A nanobody against a Rummeliibacillus ubiquitin-like domain

The surface we will look at belongs to a ubiquitin-like domain-containing protein from Rummeliibacillus. The nanobody covered two strands, a neighbouring helix and the loops beside them. All structures and binding effects here were computed with a model, and none was measured.

The target sequence: MNHKRVTIDFMQSGGGNYDIAISQKMTVKQLLQSLAASLHTSIDLNSVIKLPLKQKTMMPEDRFMDYSISNGELLVVYSEQDKKGES

The starting nanobody: EVQLVESGGGLVQPGGSLRLSCAASGRTDSISAMAWFRQAPGQEREFVAGIIFADGRTLYADSVRGRFTNSRDNSKNTLYLQMNSLRAEDTAVYYCAAALVAIYSLYNNPKADWYWGQGTLVTVSS

Predicted complex (target, then binder):
Amino acid sequence: MNHKRVTIDFMQSGGGNYDIAISQKMTVKQLLQSLAASLHTSIDLNSVIKLPLKQKTMMPEDRFMDYSISNGELLVVYSEQDKKGES
Amino acid sequence: EVQLVESGGGLVQPGGSLRLSCAASGRTDSISAMAWFRQAPGQEREFVAGIIFADGRTLYADSVRGRFTNSRDNSKNTLYLQMNSLRAEDTAVYYCAAALVAIYSLYNNPKADWYWGQGTLVTVSS
């Protein structure tokens, strides 16, 4: 099924989490753009999304359909700042 | 880009019925929710009915529950609003809306950045 209900988690950057409906044809960047607009907030569009239940990481240009997303999937957002903290 | 075209508005007597249609085009495969809103003169645009595609959940404003039915056709690119038992206070411009991402809320309309149609006028008058 093309549409999924998932939880997106911004706790790594001090934000909250949200229960959302998405199309699997979207890229990570497109999802974050739409969500930023819906929340009236700024989101780092170069963020990556980690899928802890699948042990995979999605890059901004990746589509959710290529990662076999399940209903109930957890999407953990890591911003550019979070990546820089590793060096 | 999503484009939305409403139709079916008109003049109807109190107690009557109308059926509104909304045809979506463009990036329709990316749409996760569609909704109807309305705006009466001098009022803010208010949520009427919506559907979230992931689970088929249909949400209604309290003022229309039991009188209006929101539905999608076989193409899934057309949203309908069946409006029964119409009242004068239902007079408004009705707007179709679509969202790429919808945020669930237990007791409210889904939060979204909406694409809007141009609207169709419904007048309920004797």

Numbering runs sequentially along each chain, without an antibody scheme. The binder's CDR3 lay along the target's Y18 to A21 strand and reached the helix, while CDR1 and CDR2 covered the target's N-terminal region and A21 to K25. Every swap was made in the binder, on the best design so far, which we will call the baseline.

The first trial combined D29I and S32T in CDR1 with A102L and Y104P in CDR3, and was predicted to underperform the baseline badly. No reliable complex emerged. The binder's D29 had formed a salt bridge with target K25, and its Y104 had shared a backbone hydrogen bond with target D19. Isoleucine has no charge and proline no backbone NH, but no single swap could be blamed.

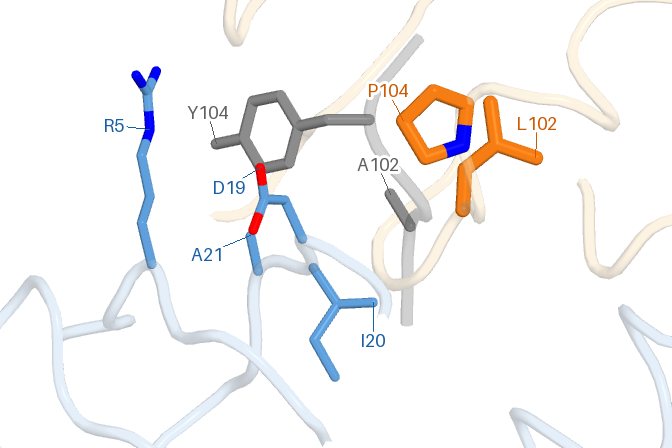
Y104P and A102L beside target R5, D19, I20 and A21, with old side chains gray, new ones orange and target residues blue. Each close-up shows one of several predicted models, with close polar atoms joined by dashes; the text counts only contacts that most of the models share.

Next came S32F, which on this prediction would make binding far weaker. The serine had rested against target A21 and I22 and hydrogen-bonded to the backbone of S23. The variant could not be placed with confidence, which suggested too little room for a ring.

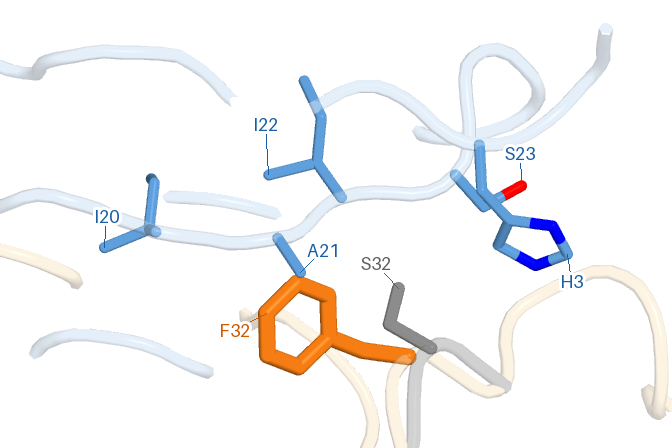
S32F laid onto the earlier pose, near target H3 and I20 to S23.

Following Y104W, predicted binding was sharply reduced. The tyrosine had lain across target R5, D19, I20 and A21, but tryptophan gave no dependable pose. Its double ring may have been too broad for that spot.

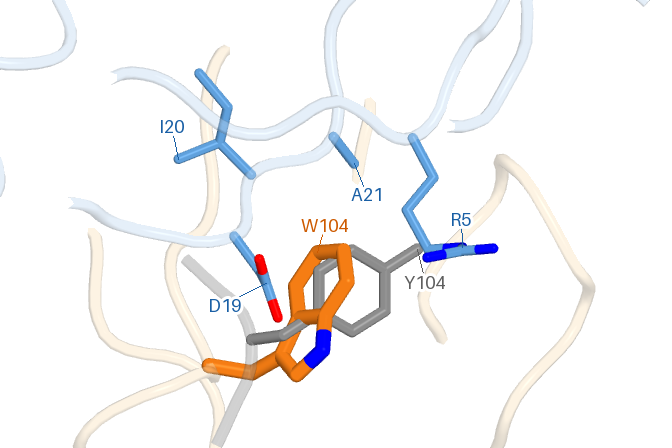
Y104W with target R5, D19, I20 and A21.

If A54S, in CDR2, were tested, it should come out about level with the baseline. Serine touched target H3 and K4 as alanine had, and the binder's V101 picked up target L35. The hydroxyl found no evident partner, and alanine stayed.

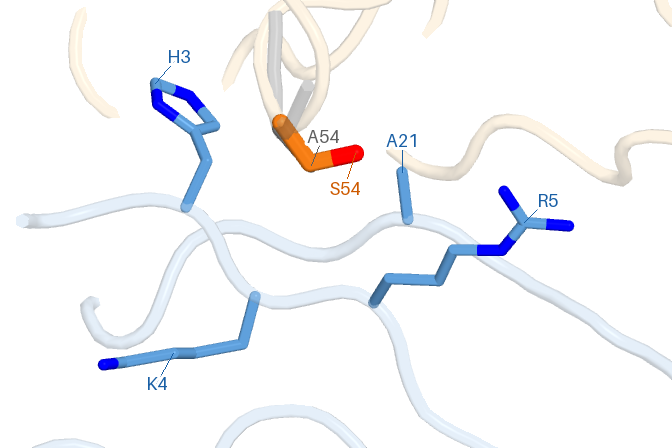
A54S with target H3, K4, R5 and A21.

For Y104L, the computed verdict was a neutral change. Leucine kept all of tyrosine's neighbours and the backbone bond to target D19, although the binder's S32 lost its hydrogen bond. A ring was apparently optional here, but the swap was not retained.

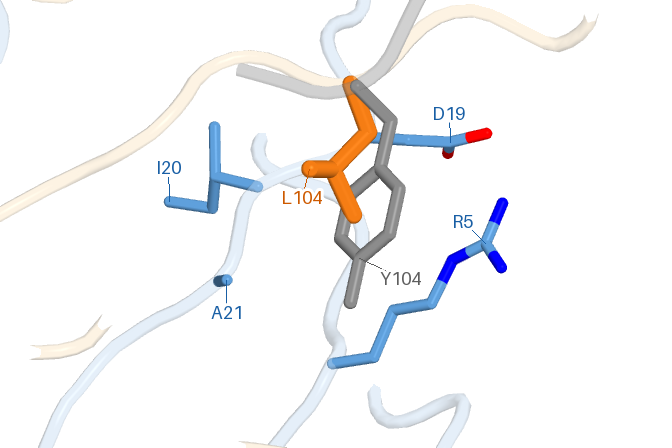
Y104L with target R5, D19, I20 and A21.

After L100W, V101H, K111S and A112F, all in CDR3, the modelled interface was plausibly much less stable. No trustworthy arrangement was found. Three of the original residues had only grazed the target, whereas V101 had nestled against its I20, M26, L31 and S34. A polar ring might suit that largely greasy patch poorly, though it was never tried alone.

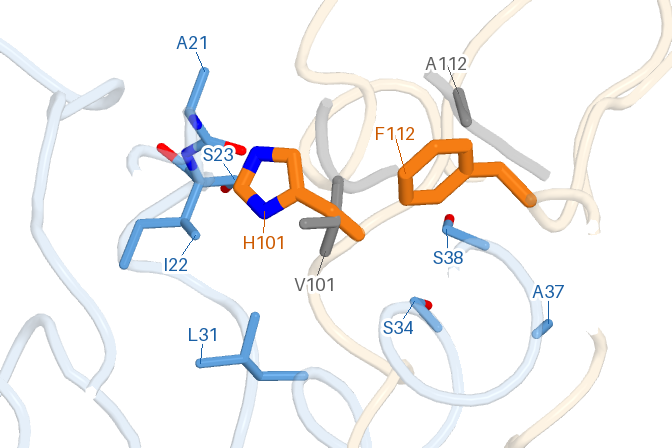
V101H and A112F laid onto the earlier pose, near target A21 to S23, L31, S34, A37 and S38.

Y104F was then assessed and was predicted to underperform the baseline. Phenylalanine lacks only the hydroxyl, and it kept the same neighbours and backbone bond. The contacts did not explain the drop, especially as leucine had managed without a hydroxyl.

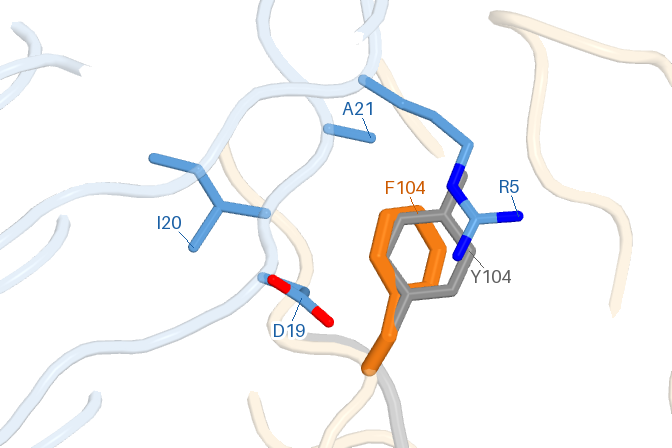
Y104F with target R5, D19, I20 and A21.

With A102P, the prediction was for much weaker binding. The alanine had paired backbone to backbone with target A21, and the variant had no convincing pose. Proline removes the amide hydrogen and constrains the chain, either of which could upset that pairing.

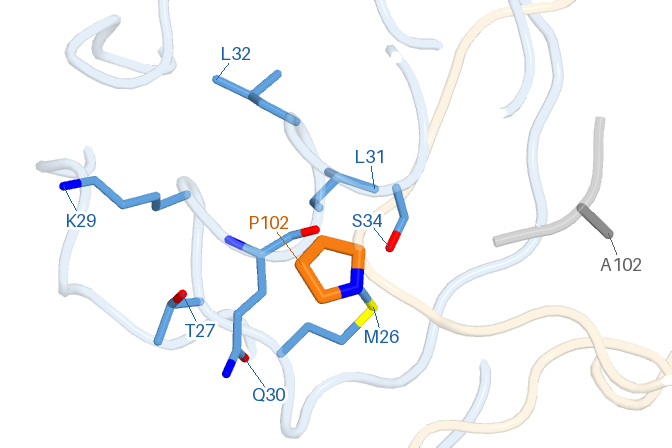
A102P laid onto the earlier pose, near target M26, T27, K29 to L32 and S34.

Following A102V, predicted binding was enhanced, and this became the baseline. The backbone bond to target A21 survived. Elsewhere, the binder's R57 no longer sat near the like-charged target R5, though D29 lost a bond to target N2 and S32 its contact with A21. Valine favors extended backbones, so it may have steadied the pairing.

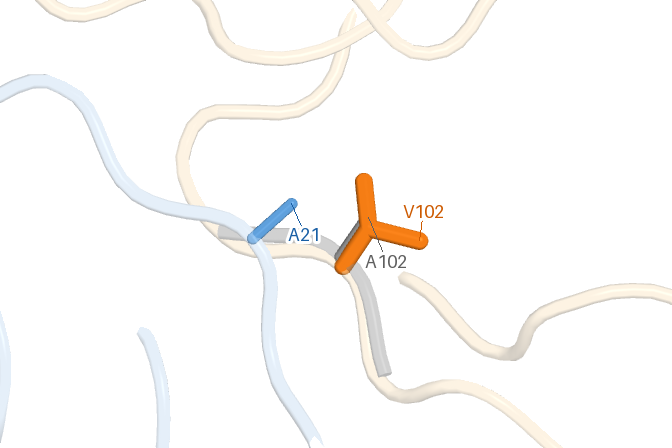
A102V with target A21.

Put to the test, K111D should come out ahead of the baseline, and it was carried forward. Lysine had only brushed target S38, L39 and H40, at the end of the helix. The aspartate variant made a backbone hydrogen bond to H40, so the shorter, oppositely charged residue perhaps let the loop settle there.

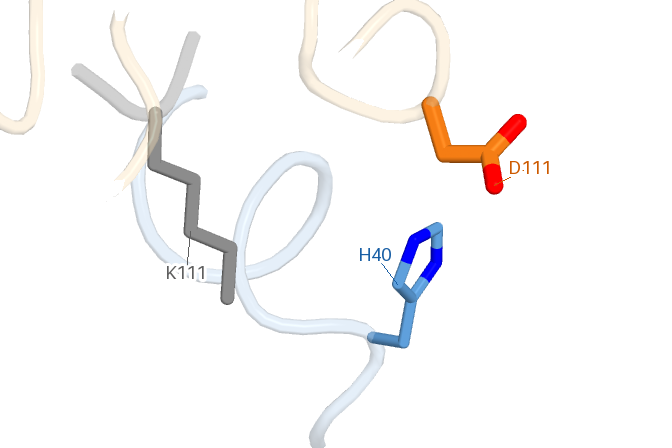
K111D beside target H40, with the old binder laid onto the new pose.

For S32T, A33G and A54V together, the computed verdict was an improvement, and all three joined the baseline. Threonine spread across target H3, A21, I22 and S23, and its hydrogen bond went to the backbone of A21 instead of S23. V54 kept target H3 and K4, while position 33 had no lasting contact before or after. Fuller packing at 32 was a plausible contributor, but was not isolated.

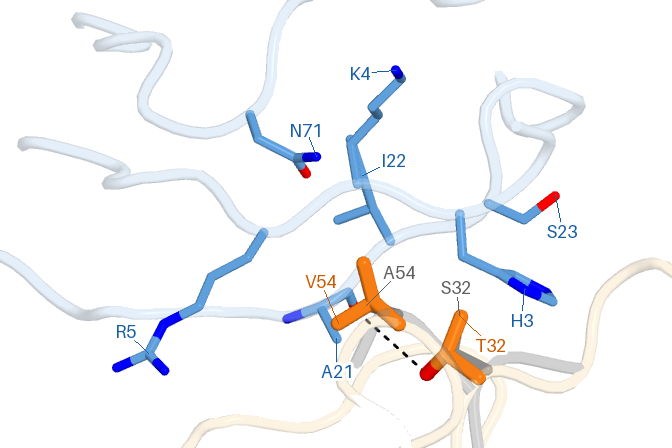
S32T and A54V with target H3 to R5, A21 to S23 and N71.

After T32V, V54S, Y104K and A112G, the predicted interface was plausibly far less stable. V32 kept its neighbours without the hydrogen bond, S54 left target H3 and K4 for R5, and G112 remained marginal. K104 held only target D19, giving up R5, I20 and A21, and the binder's D111 lost its bond to target H40. A positive charge near R5 may have been unwelcome, though the blame could not be divided.

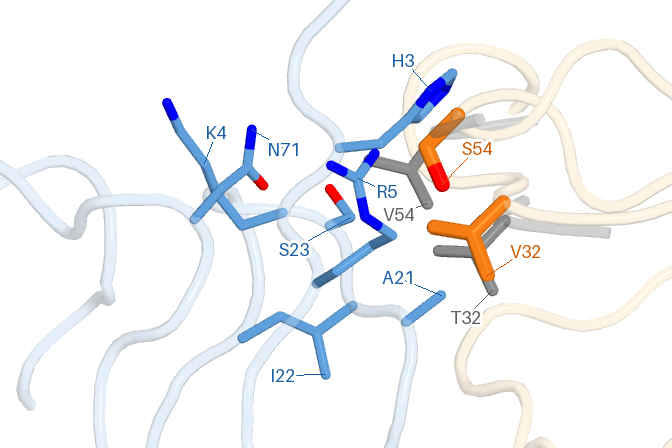
T32V and V54S with target H3 to R5, A21 to S23 and N71.

When V102H was assessed, it was predicted to fall far short of the baseline. Valine had maintained the backbone bond to target A21, while histidine yielded no credible complex. This position seemed to suit a compact, nonpolar side chain on an ordinary backbone.

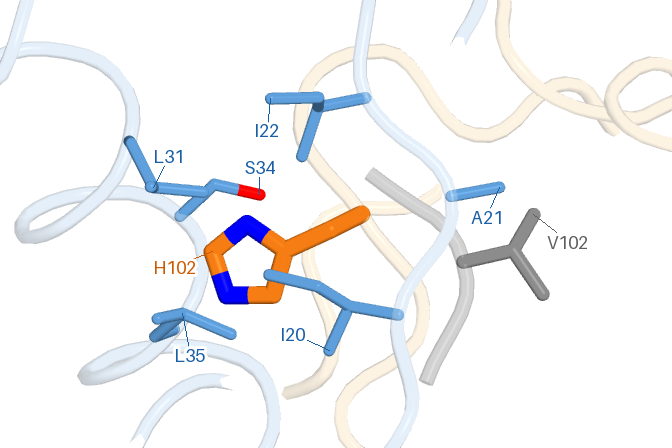
V102H laid onto the earlier pose, near target I20 to I22, L31, S34 and L35.

Then came L100F, which by prediction would leave binding about the same. Leucine had skimmed target A21, S23 and M26, and phenylalanine added only a light touch on I22. The extra bulk apparently found little to grip, so leucine stayed.

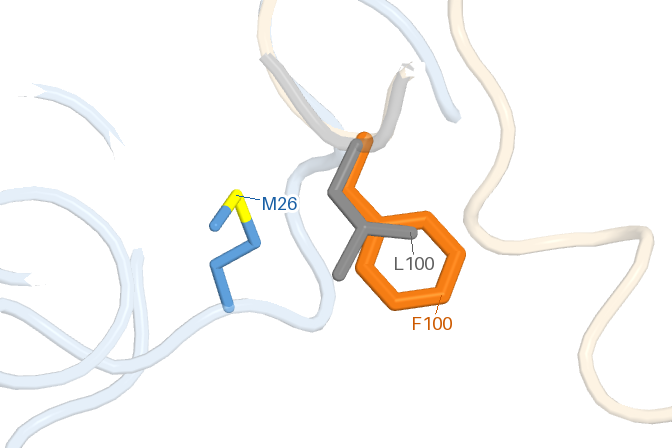
L100F with target M26.

Following D29I, I31F and I52Q, predicted binding was reduced. I29 gave up the salt bridge to target K25 and the backbone bond to N2. F31 kept its backbone bond to target H3, Q52 lost a faint contact with A21, and the binder's L106 gained target S38. The missing charge pair was a reasonable suspect, though unproven.

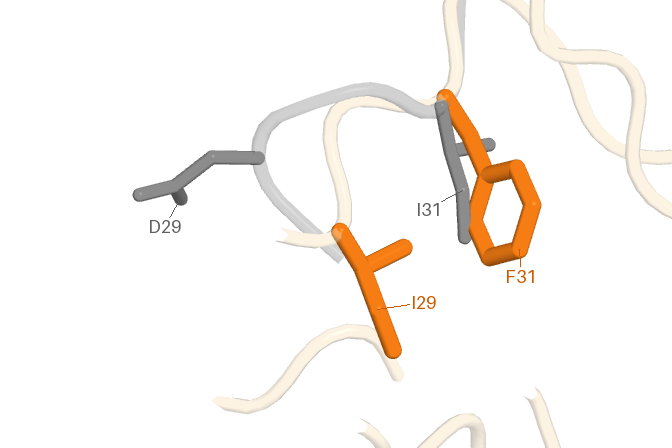
D29I and I31F, with the old binder laid onto the new pose and no target residue close enough to draw.

If T32V, F53S, Y104F and A112M were tested together, they should come out ahead of the baseline, so all were kept. S53 added a hydrogen bond to target H3 that phenylalanine's ring could not make. The binder's D29 replaced I31 in backbone bonding to H3, and D55 lost its salt bridge with target R5. V32 kept its packing without the hydrogen bond, F104 kept its contacts, and M112 hardly reached target S38. Y104F had been a predicted loss alone, so its partners or the changed background may have compensated.

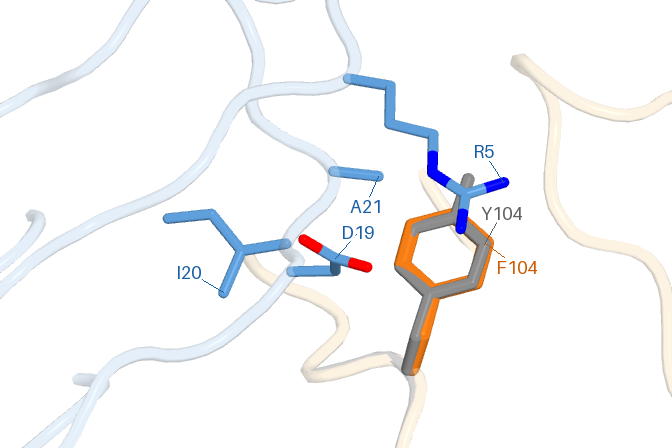
Y104F in this combination, with target R5, D19, I20 and A21.

For S30N, V32G, M112F and D113E, the computed verdict was a large setback. N30 gained a hydrogen bond to target S23, and F112 settled against S38. But G32 kept only a trace of contact with target H3, and E113 lost aspartate's hydrogen bonds to S34 and S38. The binder's D29 and S53 also lost their bonds to H3. These losses probably outweighed the gains.

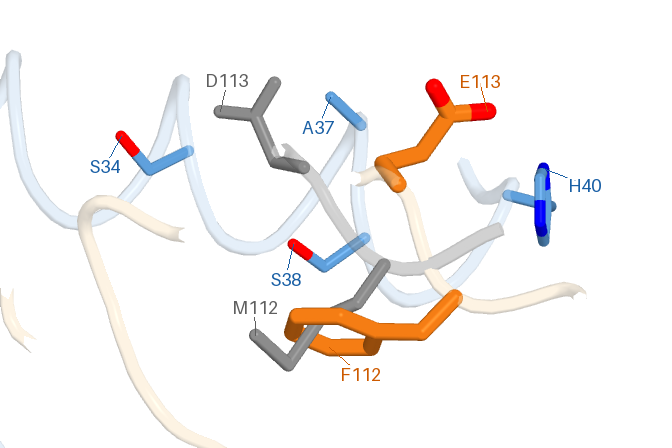
D113E and M112F with target S34, A37, S38 and H40.

The best design overall thus carried S32V, A33G, F53S, A54V, A102V, Y104F, K111D and A112M. It had a confidently modelled interface and was predicted to bind far better than the start.

Its sequence: EVQLVESGGGLVQPGGSLRLSCAASGRTDSIVGMAWFRQAPGQEREFVAGIISVDGRTLYADSVRGRFTNSRDNSKNTLYLQMNSLRAEDTAVYYCAAALVVIFSLYNNPDMDWYWGQGTLVTVSS

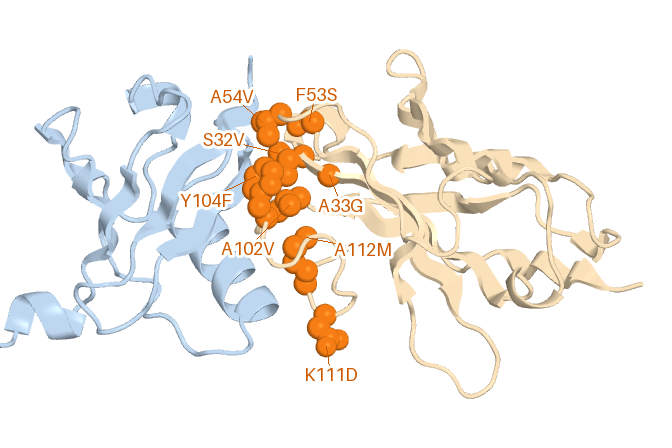
The final complex, with the target pale blue, the binder pale orange and side chains differing from the start as orange spheres.

So what did this target want? The predictions favored a CDR3 paired with its strand, through backbone bonds from binder 102 to target A21 and from 104 to D19. Valine did best at 102, while tyrosine or leucine served at 104, as did phenylalanine in combination. Beside them, the binder's V101 and the never-varied I103 covered hydrophobic target residues, including I20, M26, L31, L35 and L39.

Around that core, the favored designs had binder aspartates at 29 for target K25, at 111 for H40, and at 113 for S34 and S38. They had threonine or valine at 32, and serine at 53 and valine at 54 by target H3, although these gains came only in groups. The predictions argued most clearly against phenylalanine at 32, proline or histidine at 102, and tryptophan at 104.